Side-chain substitutions in a nanobody against the ribonuclease P protein

The target was the ribonuclease P protein component from Bacillota.

Target sequence: MNKDQTLRNNKEFRYVYDKGKSFANKYIVMFFIKNELGFNRVGFSTTKKLGNSVVRNKFKRRMKESYRLNKDKFKQGYDIVFLSRPSAKDIDYKSIESAILHLGKISKLLIKG

Starting nanobody, numbered sequentially rather than by an antibody scheme: EVQLVESGGGVVQPGGSLRLSCAASGFTEDDIRFSWVRQAPGKGPEWVSSIILLIDILLYADSVKGRFTISRDNSKNTLYLQMNSLRPEDTALYYCARDGGDDSEPGSRGYFDHSSQGTLVTVSS

The predicted pose of the binder on its target:
Amino acid sequence: MNKDQTLRNNKEFRYVYDKGKSFANKYIVMFFIKNELGFNRVGFSTTKKLGNSVVRNKFKRRMKESYRLNKDKFKQGYDIVFLSRPSAKDIDYKSIESAILHLGKISKLLIKG
Amino acid sequence: EVQLVESGGGVVQPGGSLRLSCAASGFTEDDIRFSWVRQAPGKGPEWVSSIILLIDILLYADSVKGRFTISRDNSKNTLYLQMNSLRPEDTALYYCARDGGDDSEPGSRGYFDHSSQGTLVTVSS
């Protein structure tokens, strides 16, 4: 994803946390709010309970890659934050991808069809 | 089901302090965000403060930053709002609200789920 499609600073993350809706499954919480840009901006965060910085950074990279490969399935025009839960510590990539797509489904952010 | 009961409101002079409490009947690992919201007479609801439980991020409206502090006591399932340096414009009915994040109900989850009366704060000289 290019720089325009990512949330980059604390102010952008804070706005989504402050005003956004949230949906969760066992592994990941998704916060989101409509923006006025016509495209999605996505941020990735982890709870410190997930593990040390190596574990957390690996998990962030996996969430980012999962979204990147599936971004065309998502409706556009939203600022989105994906936040790991502690129970996600040891799940594999396929489970991360499934969790992200499930959040898209239950939040009605997936394009129908 | 989480039930929320607010308390601690009252009448106070400008510059005074109050501590509001929000007792929950049970926090669960599904709880994502707890919020304080206020509604002044003749106005719509105004978000005041939130806590994002998974990462302990504390969030405040600009109008209350530096004066109000949100906190929680996990052992008592209680959310607090410490209000200092109160001003007449802080006069309102204060509510707490939860957002569990998973919801089949349209649009209302994570917003003000009011089965409670709130607690009235009046700041007047």

All structures and binding effects described here were computed and would need testing by experiment.

The first trial, R33S/L59D, was predicted to be harmful. In the starting nanobody, R33 of CDR1 hydrogen-bonded to the backbone of target Y17 and G20, while L59, just beyond CDR2, lay against target R14, Y17 and D18. The variant could not be placed reliably on the target. Serine was probably too short for the same bonds, and aspartate may have repelled target D18, but the two effects could not be separated.

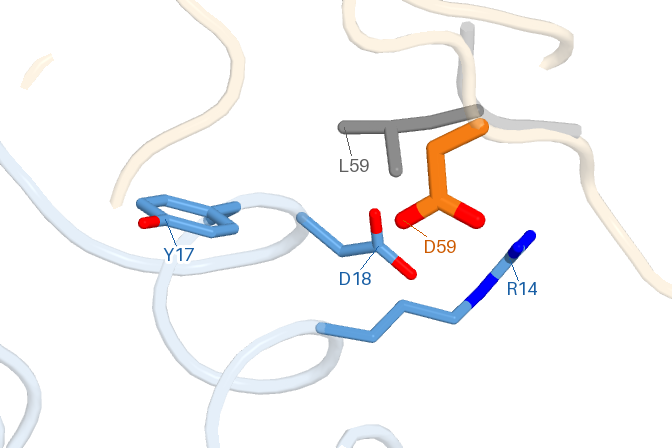
L59D near target R14, Y17 and D18, with the variant laid onto the earlier pose, the old side chain gray, the new one orange and target residues blue. The close-ups each come from a single predicted structure, whose polar contacts are dashed; the description keeps to bonds found in a majority of the models.

Predicted affinity also fell with E29P/I55R. Binder E29 in CDR1 had only grazed target R85, whereas I55 in CDR2 had nestled among target Y17, T47 and L83. No dependable complex emerged. A long, charged arginine seemed ill suited to that largely nonpolar site, although proline could also have distorted CDR1.

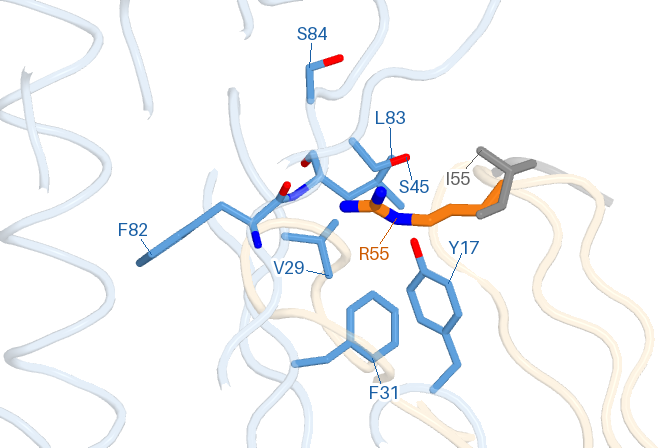
I55R laid onto the earlier pose, among target residues including Y17, V29, F31 and L83.

L58T, at the end of CDR2, left predicted affinity about the same. The leucine had made only glancing contact with target R14, and the threonine residue formed a backbone hydrogen bond to it. That bond brought no evident advantage, and the starting design remained the current lead.

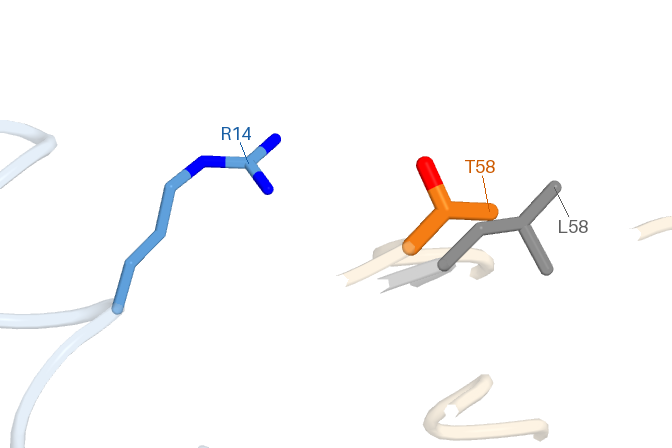
L58T beside target R14.

The next trial, I55T, was predicted to be harmful. Isoleucine's contacts with target Y17, T47 and L83 gave way to an uncertain binding arrangement. Threonine keeps the branched shape but is smaller and carries a hydroxyl, which suggested that this patch poorly accommodated even an uncharged polar group.

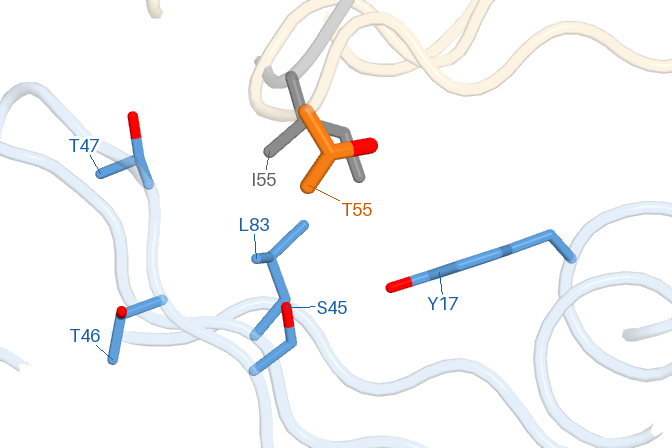
I55T with target Y17, S45, T46, T47 and L83.

With I55V, predicted affinity rose. Valine kept the contacts with target Y17 and L83 and gave up the one with target T47. Elsewhere, binder W47 lost contact with target D18, while R109 in CDR3 gained a salt bridge to that residue and a hydrogen bond to its backbone. Valine and threonine are close in size, so their opposite outcomes pointed to a need for nonpolar character, with the step down from isoleucine perhaps letting the nanobody settle differently. This variant became the current lead.

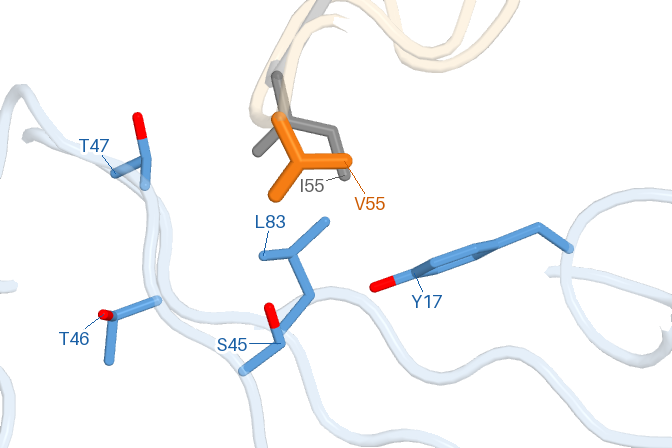
I55V with target Y17, S45, T46, T47 and L83.

L59R caused a large fall in predicted affinity. Leucine had rested against target Y17 and D18, and with arginine the complex was no longer well defined. Although a positive charge might have seemed a good partner for target D18, the position apparently depended more on a compact hydrocarbon surface beside the tyrosine ring.

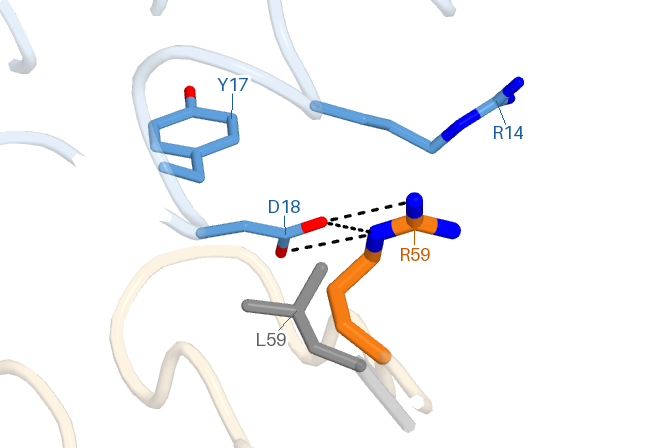
L59R near target R14, Y17 and D18.

The CDR1 substitution E29W was predicted to be harmful. In the current lead, E29 formed a salt bridge with target K49. Tryptophan could not preserve that pairing and added considerable bulk. Either change might have been responsible, since the variant yielded no trustworthy structure to inspect.

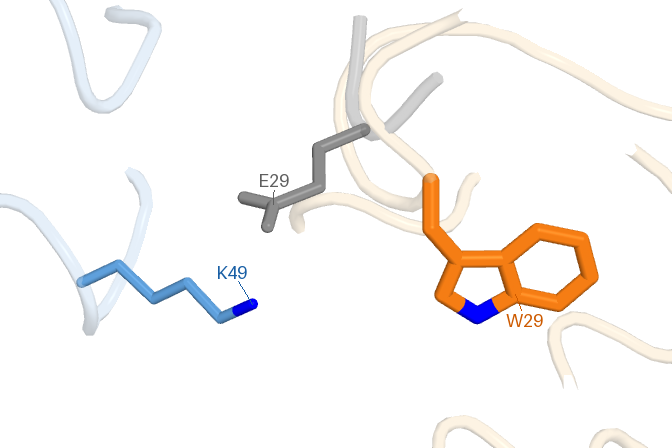
E29W beside target K49.

With R109Y in CDR3, predicted affinity fell. The arginine had engaged target D18 through a salt bridge and a hydrogen bond to its backbone, and had touched target K19 despite their like charges. The tyrosine variant's placement was uncertain. Losing the attraction to target D18 presumably outweighed any relief from repulsion.

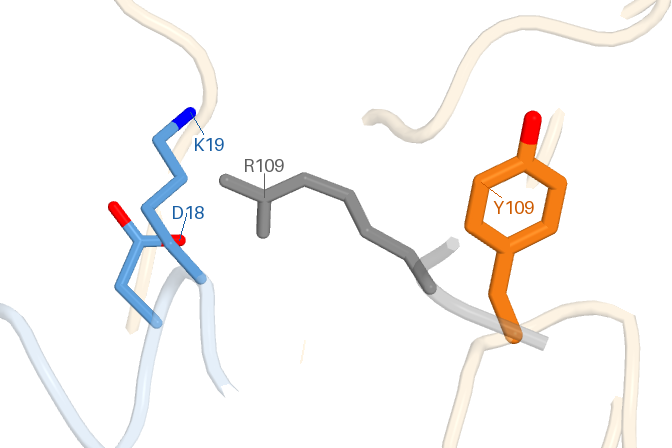
R109Y beside target D18 and K19.

The pair I32T/L59E was predicted to be strongly harmful. Binder I32 in CDR1 had covered target V29 and F31, and L59 had met target Y17 and D18. Both substitutions made a hydrophobic contact residue polar, and no reliable complex was obtained. The result agreed with the earlier trials of charge at position 59, but the share due to I32T remained unknown.

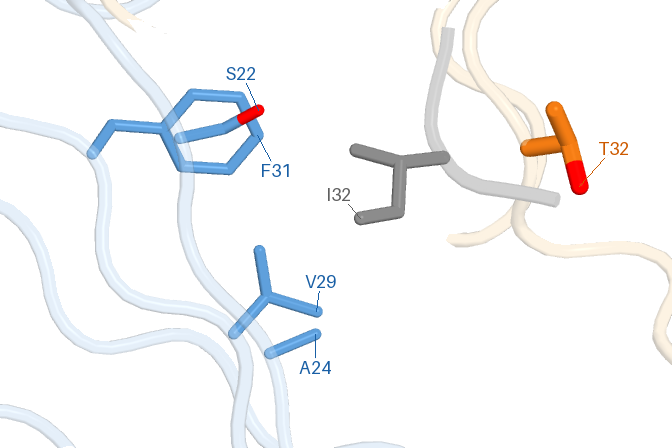
I32T laid onto the earlier pose, near target S22, A24, V29 and F31.

R33Y/E105G was predicted to be helpful. Binder R33 had bonded to the backbone of target Y17, whereas Y33 hydrogen-bonded to target S22. Position 105 in CDR3 had no persistent contact before or after. The surrounding interface shifted too: binder I32 reached target R85, and binder D62 and K65 formed salt bridges with target K19 and D18, respectively. Binder R109 lost its salt bridge to target D18 and its close approach to target K19. The gain could have come from the tyrosine, a more pliable loop or the rearranged charge pairs, and both substitutions were carried forward.

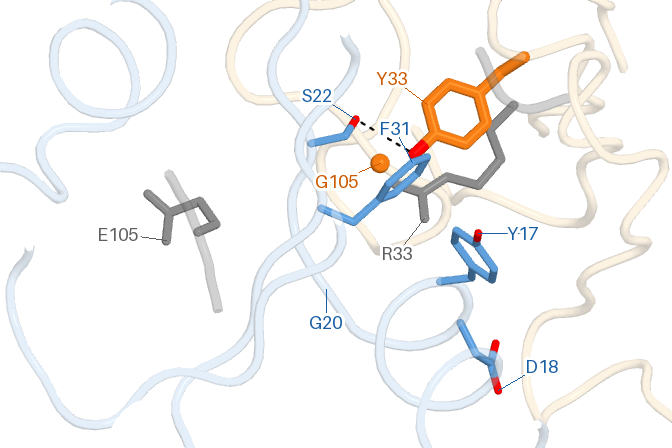
R33Y/E105G with target Y17, D18, G20, S22 and F31.

With I32F/D103I, predicted affinity fell sharply. Binder F32 retained contact with target V29 and R85 and added target A24, which I103 in CDR3 also brushed. Binder G101 gained a backbone hydrogen bond to target R85. However, the bond from binder Y33 to target S22 disappeared, as did the salt bridge from binder K65 to target D18. The larger ring or the altered loop may have displaced these polar pairs, at a cost the new contacts did not repay.

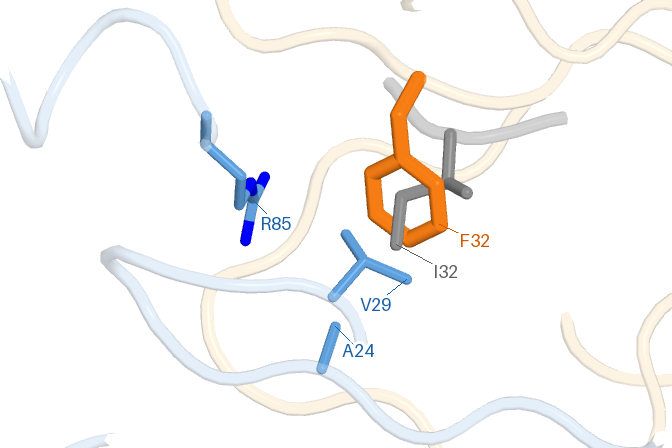
I32F near target A24, V29 and R85.

Y33L/S104G was likewise predicted to be very harmful. Leucine lacked the hydroxyl with which Y33 could bond to target S22, while S104 in CDR3 had made no lasting contact. The variant found no convincing position on the target. Loss of the tyrosine was a plausible cause, though a second glycine beside binder G105 might also have left the loop too mobile.

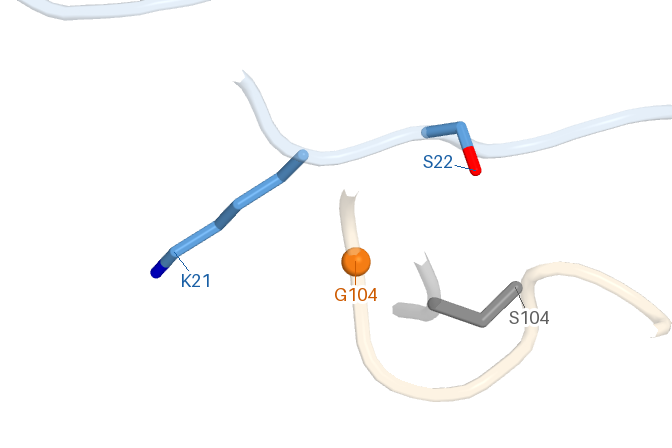
S104G with target K21 and S22.

T28S was predicted to be harmless, with no real gain. Neither residue made steady contact with the target from this CDR1 position, so removing a methyl group apparently mattered little. The current lead kept T28.

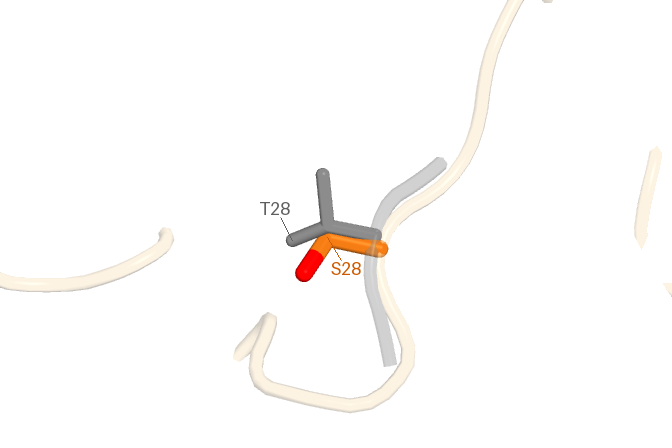
T28S, with no target residue close enough to be drawn.

L58T/P106E brought a rise in predicted affinity. Binder position 58 made a backbone hydrogen bond to target R14 both before and after. In CDR3, P106 had lacked a stable partner, but E106 lay against target F23, and binder G101 gained a backbone hydrogen bond to target R85. Because L58T alone had been neutral, albeit in an earlier design, P106E was the likelier contributor. Removing proline's ring may have freed the loop to approach the target strand. Both substitutions entered the current lead.

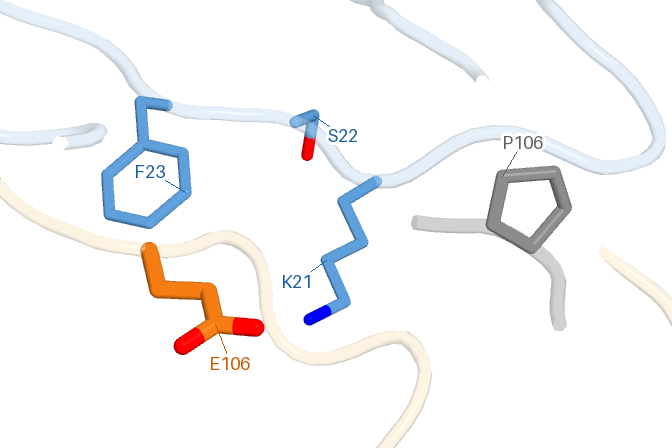
P106E near target K21, S22 and F23, with the old binder laid onto the new pose.

In CDR2, L54E was predicted to be severely harmful. Leucine had fitted against target T47, L83 and P86 while making a backbone hydrogen bond to target T47. The glutamate variant could not be positioned with confidence. Its backbone could in principle have made the same bond, so the likelier problem was burying a charge against a mostly nonpolar surface, even with basic target residues nearby.

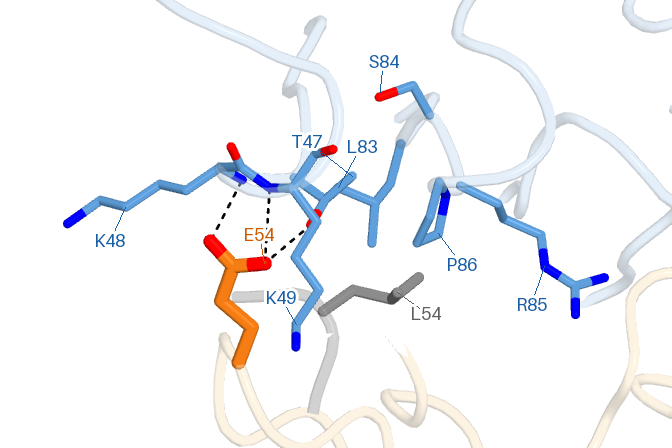
L54E among target residues including T47, K49, L83, R85 and P86.

S104D was predicted to be helpful. By this stage binder S104 touched target N25, and aspartate kept that contact while also reaching target H102. A carboxylate could suit these polar neighbors on a basic protein, although no new hydrogen bond or salt bridge was identified. The substitution was retained.

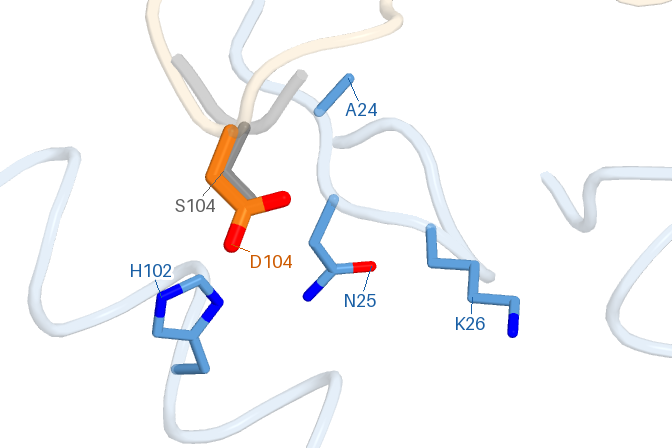
S104D near target A24, N25, K26 and H102.

The best design overall thus carried R33Y/I55V/L58T/S104D/E105G/P106E. Its predicted affinity was far above that of the starting nanobody, and its interface was modelled with confidence.

Final sequence: EVQLVESGGGVVQPGGSLRLSCAASGFTEDDIYFSWVRQAPGKGPEWVSSIILLVDITLYADSVKGRFTISRDNSKNTLYLQMNSLRPEDTALYYCARDGGDDDGEGSRGYFDHSSQGTLVTVSS

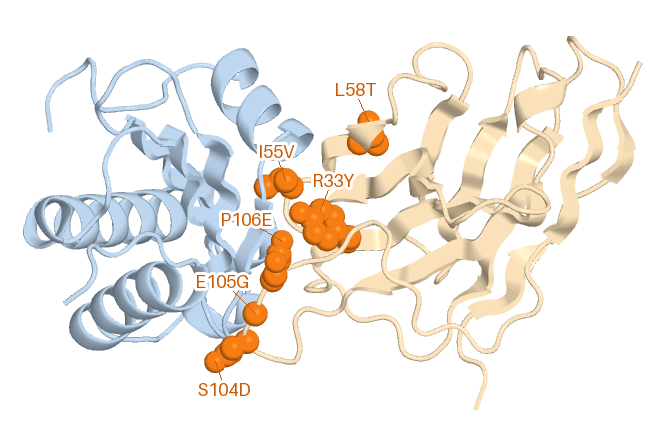
The whole final complex, with the target pale blue, the binder pale orange and the side chains that differ from the start as orange spheres.

Taken together, the predictions favored a nonpolar core in which binder I32, I52, L54, V55, I57 and L59 covered target Y17, V29, F31, L83 and P86. Valine was the best residue tried at binder position 55, and leucine was preferred to charged replacements at 54 and 59. Around this core, the favored design had Y33 hydrogen-bonded to target S22, R109 bonded to the backbone of target Y17 and D18, and D62 and K65 paired with target K19 and D18. Its CDR3 ran along a target strand, with G105 and G107 making backbone-to-backbone bonds to target A24 and S22. Binder E106 met target F23, D104 met target N25 and H102, and D30, G100 and G101 made backbone hydrogen bonds to target R85.

The predictions argued against polar or charged groups in the core, even near an opposite charge, and against aromatic replacements for binder E29 or R109. They also favored keeping binder I32 and Y33, though less certainly, because those positions were only ever changed alongside another.